# Substitutions in a minibinder against Photobacterium tRNA nucleotidyltransferase

The target was the tRNA nucleotidyltransferase of Photobacterium.

Target sequence: MTADKVIQIYSLFQQSAITVWIDGGWGIDALLGQQTRNHSDLDIVIQVHDVEKAIHILQEKGYMKQAEANVGDHNFVMIGDTDQIDFHVICFDDDGKGIYGPPDKNVFYPDYAFGHSGEIKGLTVNCISPQYQLESHSGYALRPCDFLDTQRLCEEFQLPVPCWLEPLS

Starting binder sequence: NKKEEERKKVLKKYRKYFEKYLKSKGKDYTFEEALELVINGDYDKSDEKVLVEAFFEYFKLKRRLQ

This is the structural model for those sequences.
């Protein structure tokens, strides 16, 4: 997933009045204002009412939706020739939380995850916030790239380094 | 600015310790080679833990120098 592709996709959604937030590795690089590493995929957060139109736009660009047996309608992937786009589907509640999946599972993007922007090759893009990007890494065994991403976020945005990023000796 | 130059000198010295750590684990990477492998996603999957540990020590020192 190249920077030029991210810009093309984001601009297509913008032209169609589809609001998205760049998440994942591209979201972090956008917040940092520079591409710091290669990315295989693009992670986007999108509202449920925009999903059908977004899928149609990407299908016209040669992407195909793949069904994930273990993931509901709120998280799916669209596969292109050389890259993929990962969709995180939300519905905002009255408190500004982005409800992610079944409401009874109580999984959501907090209100402070929204309202941030970054830059990719001169294009201003909506991003998931530095704070929530950091917090959302707490559920995984980190790869070296995830570790570098979270260290760069903590340094750039002066965030406290979480205890789960400091391995015990 | 004088403080910043001292930080850069200390971090350069620590890159040699990073390389010594990797060599003690059977990996003969320079700091720059290891970083490039991670940036490009070209590292061997078996090296993930060693690379995370080595980079953790580097960034821990960097934070203490701020």
């Amino acid at each position: 997933m190249t920077a030029d592709k991210v810009i093309q996709i984001y601009s297509l959604f913008q032209q169609s009045a589809i609001t998205v937030w760049i998440d994942g590795g591209w979201g972090i690089d956008a917040l940092l204002g520079q591409q710091t590493r290669n990315h295989s995929d693009l992670d986007i957060v999108i509202q449920v009412h925009d999903v059908e139109k977004a899928i149609h736009i990407l299908q016209e660009k040669g992407y195909m939706k793949q069904a994930e047996a273990n993931v509901g309608d709120h998280n799916f992937v669209m596969i292109g020739d050389t890259d993929q786009i990962d969709f995180h589907v939300i519905c905002f509640d009255d408190d500004g939380k982005g409800i992610y999946g079944p409401p009874d599972k109580n999984v959501f993007y907090p209100d402070y995850a929204f309202g941030h922007s970054g830059e990719i090759k001169g294009l201003t893009v909506n991003c998931i916030s530095p704070q929530y990007q950091l917090e959302s890494h707490s559920g995984y065994a980190l790869r070296p790239c995830d570790f570098l991403d979270t260290q760069r976020l903590c340094e750039e945005f002066q965030l406290p380094v979480p205890c789960w990023l400091e391995p015990l000796s | 600015n004088k403080k910043e130059e001292e930080r850069k000198k200390v971090l350069k010295k620590y890159r040699k310790y990073f390389e010594k750590y990797l060599k003690s684990k059977g990996k003969d990477y320079t700091f720059e080679e290891a970083l490039e492998l991670v940036i490009n996603g070209d590292y061997d999957k078996s090296d993930e833990k060693v690379l995370v540990e080595a980079f953790f020590e580097y960034f821990k020192l960097k934070r203490r120098l701020q």

All structures and outcomes were computed, with each effect judged from a predicted interface and nothing measured in the laboratory.

## 1. Ile39Trp and Phe59Tyr

Together, Ile39Trp and Phe59Tyr were expected to enhance affinity over the starting design. In helix 2, Ile39 had rested against target Arg37. The larger tryptophan also reached Gln35 and Thr36 in that loop and kept a backbone hydrogen bond to target Asn38. In helix 3, Tyr59 retained the phenylalanine's contacts with target Leu148 and Gln151, though not Phe147. Wider coverage of the loop may have helped, but neither substitution was tested alone. This variant became the parent, the design on which further changes were made.

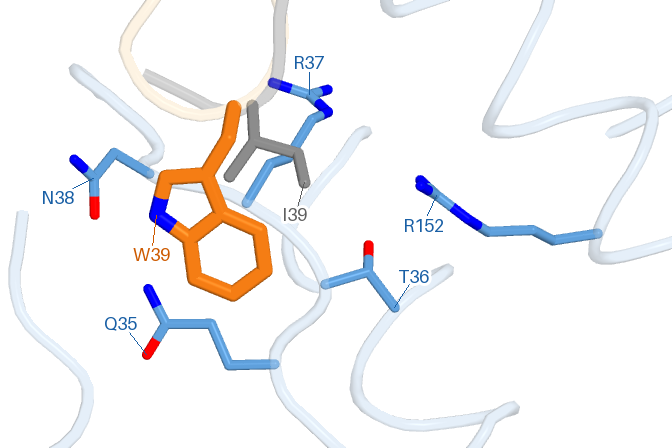
Ile39Trp beside target Gln35, Thr36, Arg37 and Asn38, with the old side chain in gray, the new in orange and target residues in blue. Only one of the repeated predictions is pictured each time, with dashes for its possible hydrogen bonds; the text goes by what most predictions agree on, which may be fewer bonds.

## 2. Lys49Val and Glu53Lys

Lys49Val with Glu53Lys was expected to reduce affinity sharply. Both sat in helix 3 at the edge of the interface, where Lys49 grazed target Leu168 and Ser169, and Glu53 lay against target Pro167. The variant could not be placed reliably on the target, and such modest contacts did not explain so large a loss. The parent was kept.

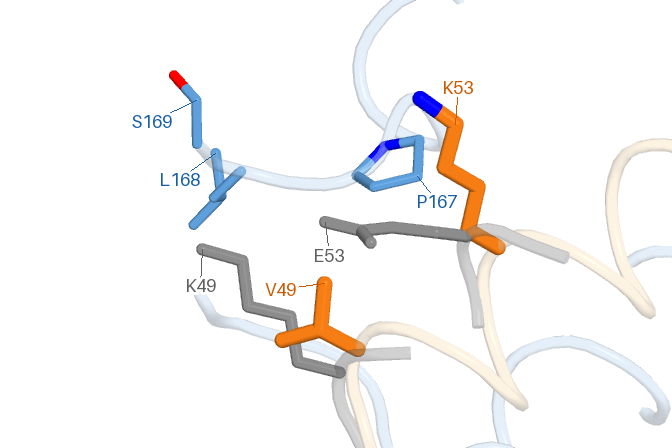
Lys49Val and Glu53Lys, overlaid on the parent's pose near target Pro167, Leu168 and Ser169.

## 3. Trp39Tyr, Phe56Tyr and Lys60Ser

A variant carrying Trp39Tyr, Phe56Tyr and Lys60Ser was expected to enhance affinity, and it became the parent. Tyr39 gave up target Gln35 but lay along Thr36, Arg37 and Asn38, with the backbone hydrogen bond intact. In helix 3, Tyr56 met the same target residues as the phenylalanine had: Phe147, Leu165, Glu166 and Pro167. Neither lysine nor serine at binder position 60 touched the target consistently. The gain could not be assigned to any one substitution.

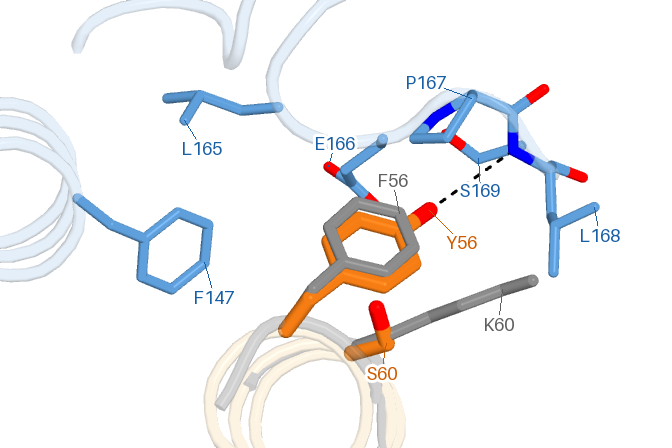
Phe56Tyr and Lys60Ser with target Phe147 and the stretch from Leu165 to Ser169.

## 4. Leu35Phe, Val38Leu and Tyr59Phe

Combining Leu35Phe, Val38Leu and Tyr59Phe was expected to reduce affinity greatly. In the parent's helix 2, Leu35 only brushed target Leu148, while Val38 nestled against target Pro144, Cys145 and Leu148. No dependable complex emerged, and the variant was dropped. Since the starting design had accommodated Phe59, the extra bulk on helix 2 seemed the likelier cause.

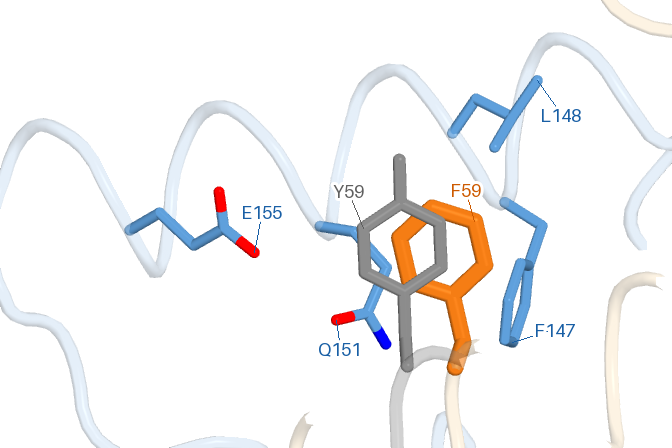
Tyr59Phe among target Phe147, Leu148, Gln151 and Glu155.

## 5. Val38Leu

On its own, Val38Leu was expected to reduce affinity severely, so it could have accounted for the preceding loss. Leucine is hydrophobic like valine but extends farther from the backbone, and the space against target Pro144, Cys145 and Leu148 was probably too shallow for it. Its own contacts remained uncertain, and the parent kept Val38.

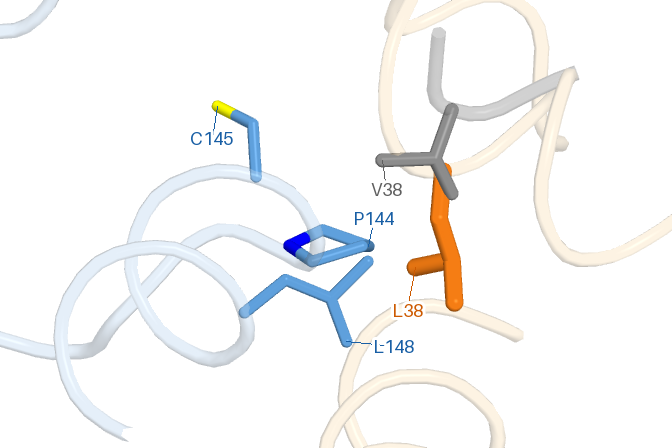
Val38Leu, overlaid on the parent's pose against target Pro144, Cys145 and Leu148.

## 6. Lys62Met

Lys62Met, in helix 3, was expected to reduce affinity and was not retained. The lysine had formed a salt bridge with target Glu155. Methionine offers a similarly flexible chain with neither a charge nor a hydrogen bond donor, so it presumably left the carboxylate without a partner, although the variant's position on the target was unclear.

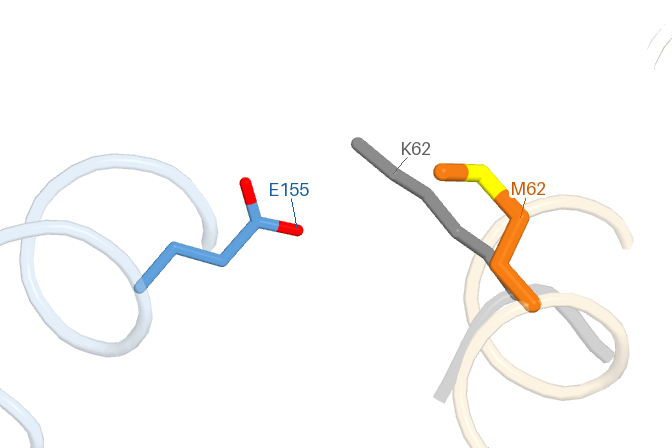
Lys62Met, overlaid on the parent's pose beside target Glu155.

## 7. Tyr39Ser, Tyr56Phe and Lys62His

For Tyr39Ser, Tyr56Phe and Lys62His together, a large reduction in affinity was expected. Serine removed the ring that had covered target Thr36, Arg37 and Asn38. Histidine, shorter than lysine and mostly uncharged at neutral pH, was unlikely to preserve the salt bridge to target Glu155, while Phe56 simply restored the starting residue. Without a trustworthy complex these effects could not be separated, and the parent stood.

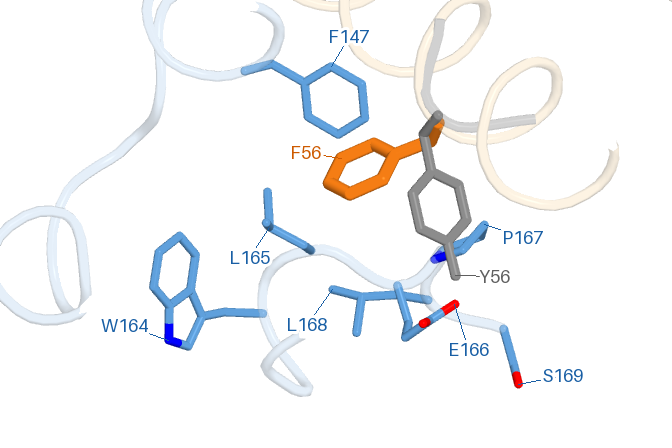
Tyr56Phe with target Phe147 and the stretch from Trp164 to Ser169.

## 8. Tyr59Met

The single substitution Tyr59Met was expected to reduce affinity. The parent's tyrosine had lain across target Leu148 and Gln151, whereas the methionine could not be located with confidence. A flexible chain may have been a poor replacement for a broad, rigid ring on this helical surface. Tyr59 stayed.

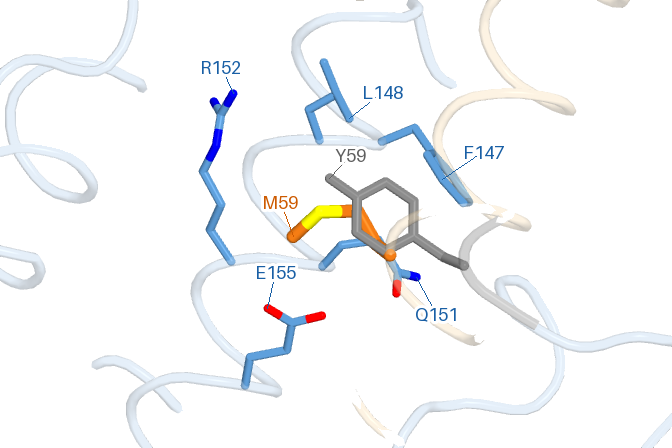
Tyr59Met, overlaid on the parent's pose near target Phe147, Leu148 and Gln151.

## 9. Phe55His and Arg63His

Pairing Phe55His with Arg63His in helix 3 was expected to reduce affinity substantially. Phe55 had covered the hydrophobic target residues Phe147 and Leu148, and Arg63 had hydrogen bonded to target Gln151 while touching Val161. Histidine was plausibly too polar for the first role and too short for the second, though either change might have dominated. The variant found no clear placement and was set aside.

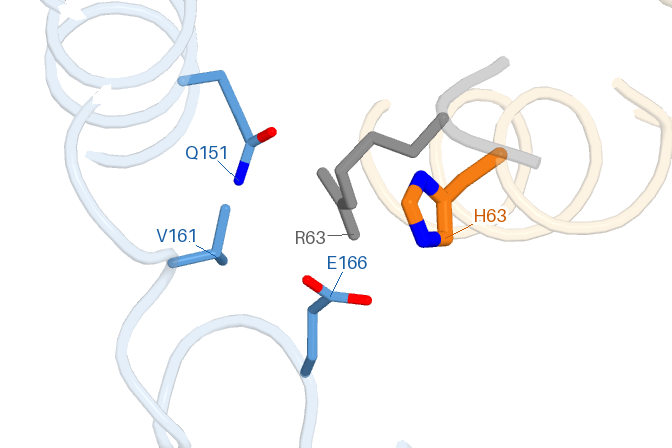
Arg63His, overlaid on the parent's pose near target Gln151, Val161 and Glu166.

## 10. Lys62Tyr

Lys62Tyr was expected to enhance affinity greatly, and the variant became the parent. In place of the salt bridge, the tyrosine both hydrogen bonded to target Glu155 and rested against it. Elsewhere, binder Leu35 settled onto target Leu148, and binder Glu48 and Val52 reached target Arg143, although Val52 lost target Phe147.

A positive charge was therefore dispensable at position 62. Taken with Lys62Met, the result suggested that Glu155 favored a hydrogen bond donor with enough reach, especially one that also supplied a surface to lie against.

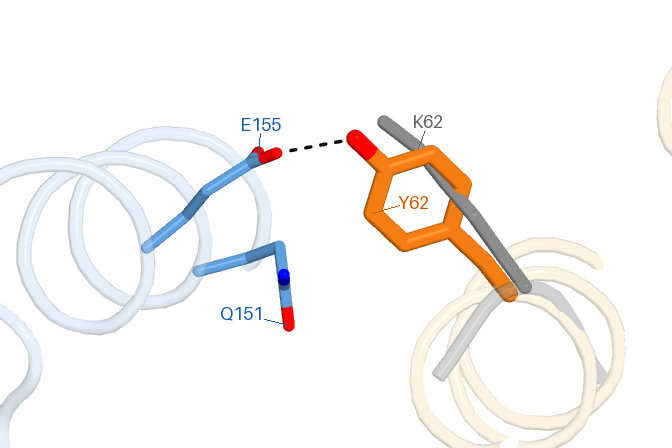
Lys62Tyr beside target Gln151 and Glu155.

## 11. Asn40Tyr, Tyr62Pro and Arg63Lys

Asn40Tyr, Tyr62Pro and Arg63Lys were jointly expected to reduce affinity steeply, and none was kept. In helix 2, Tyr40 touched target Asn38 but lacked the asparagine's hydrogen bond to it. Pro62 lost hold of target Glu155 and, having no backbone amide hydrogen, may have disturbed helix 3.

The parent's Arg63 had touched target Val161, hydrogen bonded to Gln151 and the Leu165 backbone, and formed a salt bridge with Glu166. Lys63 sustained none of this despite its like charge, perhaps for want of the branched guanidinium group or because of the neighboring proline. Binder Val52 regained target Phe147, but binder Leu35, Glu48 and Tyr56 lost their respective links to target Leu148, Arg143 and the Trp164 backbone.

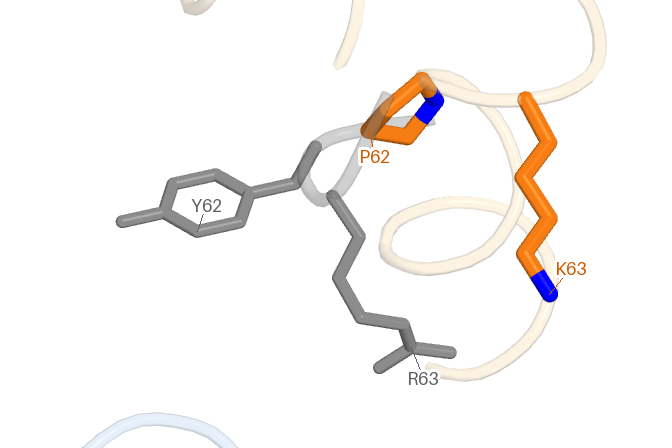
Tyr62Pro and Arg63Lys, with the parent binder overlaid on the variant's pose.

## 12. Glu48Pro and Val52Ala

With Glu48Pro and Val52Ala, affinity was expected to fall far below the parent's. Both original side chains had pressed on target Arg143 and Pro144 from the early part of helix 3. Alanine offered less hydrophobic surface, and proline may have altered the local backbone, but the modelled complex was too uncertain to show which mattered. Both substitutions were discarded.

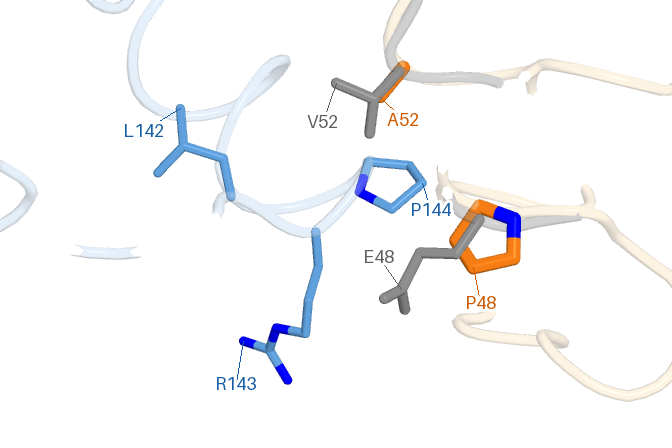
Glu48Pro and Val52Ala, overlaid on the parent's pose near target Leu142, Arg143 and Pro144.

## 13. Tyr43Gly and Phe55Ile

The pair Tyr43Gly and Phe55Ile was expected to reduce affinity heavily. Tyr43, in the loop between helices 2 and 3, had leaned on target Pro144, and Phe55 on target Phe147 and Leu148. Glycine may have loosened the loop, while isoleucine kept hydrophobic character without the flat aromatic face. No reliable arrangement was obtained, and the parent retained both rings.

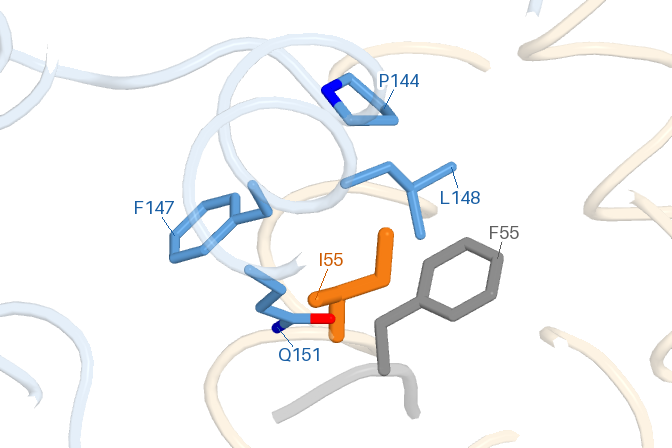
Phe55Ile among target Pro144, Phe147, Leu148 and Gln151.

## 14. Val38Met

Val38Met was expected to reduce affinity by a wide margin and was not adopted. Methionine can bend in ways that leucine cannot, yet it too left the binding geometry unresolved. The two results suggested that the patch formed by target Pro144, Cys145 and Leu148 selected for valine's compact shape, with hydrophobicity alone being insufficient.

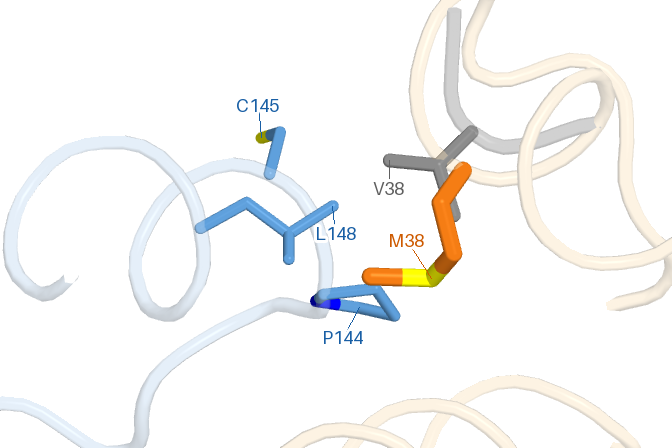
Val38Met, overlaid on the parent's pose against target Pro144, Cys145 and Leu148.

## 15. Leu35Glu, Tyr39Gln and Arg63His

Introducing Leu35Glu, Tyr39Gln and Arg63His was expected to reduce affinity strongly. The first put a charge where leucine had met target Leu148, the second removed the ring along target Thr36 to Asn38, and the third shortened the side chain that had spanned target Gln151 and Glu166. Any of these could have contributed, and the new contacts could not be established. The parent was unchanged.

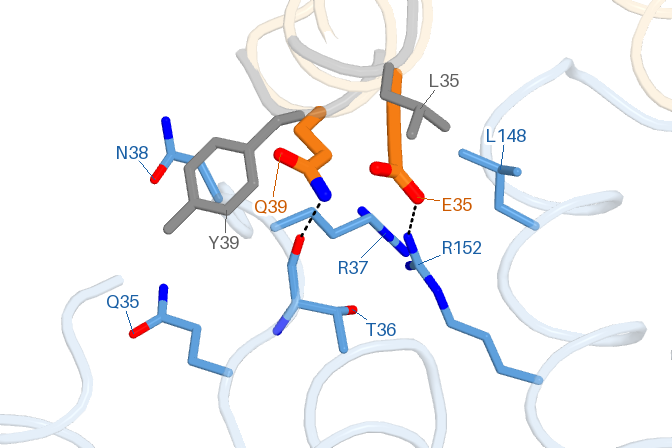
Leu35Glu and Tyr39Gln with target Gln35 to Asn38, Leu148 and Arg152.

## 16. Tyr56Arg

Tyr56Arg was expected to enhance affinity by a large margin and was carried forward. Like the tyrosine, the arginine lay against target Phe147, Leu165, Glu166 and Pro167 and hydrogen bonded to the Trp164 backbone. Binder Leu35 and Glu48 even lost touch with target Leu148 and Arg143, respectively, so the contacts did not explain the gain. One possibility was that arginine's long chain preserved the packing while bringing positive charge near the acidic Glu166, although no salt bridge between them was seen.

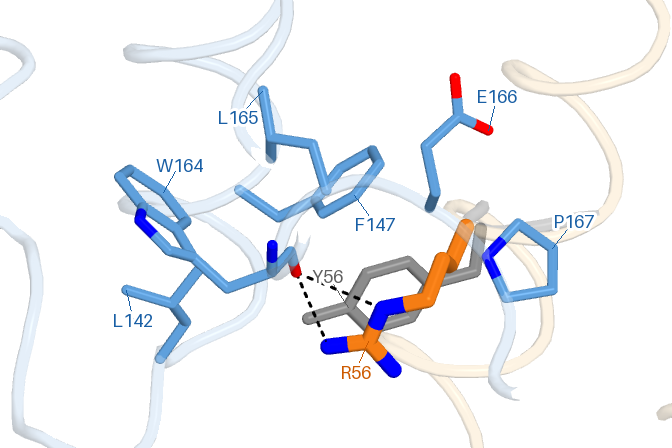
Tyr56Arg with target Leu142, Phe147 and the stretch from Trp164 to Pro167.

## 17. Arg56Asn and Tyr59Asp

From Arg56Asn and Tyr59Asp, a major reduction in affinity was expected. Asparagine probably lacked the length to span target Phe147 and the segment from Trp164 to Pro167. Aspartate put a small, charged group in place of a ring that, in this parent, covered target Phe147, Leu148 and Gln151, a largely nonpolar surface. The variant had no well-defined binding mode and was dropped.

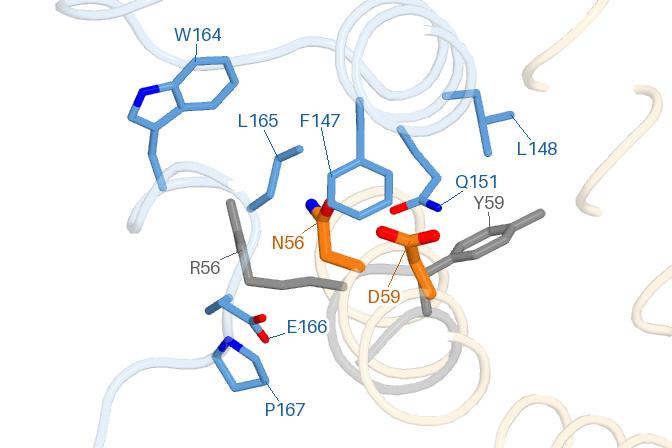
Arg56Asn and Tyr59Asp, overlaid on the parent's pose near target Phe147, Leu148, Gln151 and Trp164 to Pro167.

## 18. Tyr59His

Tyr59His alone was expected to reduce affinity drastically, and the parent was kept. Its contacts could not be determined, but an aromatic ring as such was evidently not enough. Because phenylalanine and tyrosine had both been accommodated here, the surface around target Phe147, Leu148 and Gln151 seemed to prefer a larger, more hydrophobic ring than imidazole.

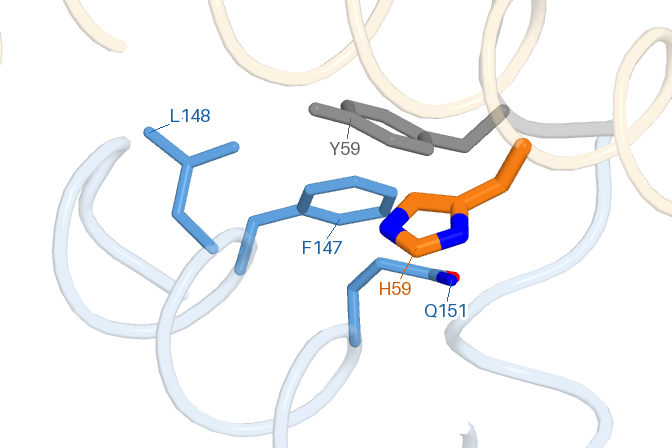
Tyr59His, overlaid on the parent's pose against target Phe147, Leu148 and Gln151.

## 19. Val52Thr, Glu53Lys and Tyr59Leu

The combination of Val52Thr, Glu53Lys and Tyr59Leu was expected to reduce affinity sharply. Threonine introduced a hydroxyl where valine had met target Arg143 and Pro144, and leucine removed the ring over target Phe147, Leu148 and Gln151. Glu53 had no persistent target contact in this parent, though reversing its charge might have acted indirectly. The variant could not be positioned convincingly, the cause remained unassigned, and the parent stood.

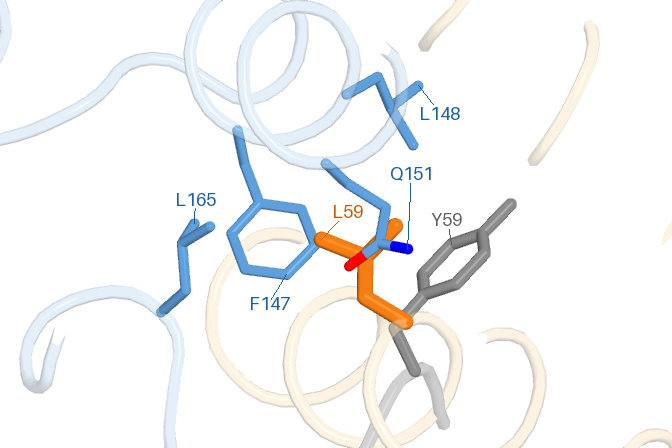
Tyr59Leu, overlaid on the parent's pose beside target Phe147, Leu148 and Gln151.

## The resulting design and the target's preferences

Variant 16 was the best overall, with a confidently modelled interface and a predicted affinity far above that of the starting design. Its net substitutions were Ile39Tyr, Phe56Arg, Phe59Tyr, Lys60Ser and Lys62Tyr.

Final binder sequence: NKKEEERKKVLKKYRKYFEKYLKSKGKDYTFEEALELVYNGDYDKSDEKVLVEAFREYYSLYRRLQ

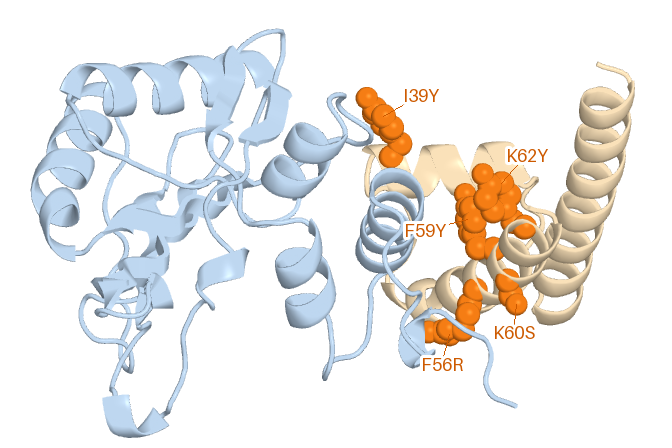
The whole final complex, with the target in pale blue, the binder in pale orange and the side chains that differ from the start as orange spheres.

The predictions favored a closely fitted hydrophobic center over target Pro144, Cys145, Phe147 and Leu148. Single substitutions supported a compact valine at binder position 38 and a large aromatic residue, tyrosine, at 59. Binder Tyr43, Glu48, Leu51, Val52 and Phe55 completed this cover, although Leu51 was never varied and the others changed only in combination. Beside it, the favored designs laid an aromatic residue at position 39 along target Thr36 and Arg37, with binder Asn40 hydrogen bonding to target Asn38.

Farther along helix 3, the predictions favored long side chains able both to pack and to donate hydrogen bonds: Arg56 at target Phe147 and Trp164 to Pro167, Tyr62 at target Glu155, and Arg63 between target Gln151 and Glu166. The first two were supported by single substitutions, the third only by its contacts and by combined changes. In the final complex, binder Glu57 and Ser60 also touched target Pro167, and Ser60 hydrogen bonded to target Glu166.

The predictions argued most clearly against longer side chains at binder position 38, methionine or histidine at 59, and methionine at 62. On the less direct evidence of combined substitutions, they also disfavored proline in helix 3, removal of the rings at 39, 43 and 55, shorter replacements for the arginines at 56 and 63, and new polar or charged groups against the target's hydrophobic center.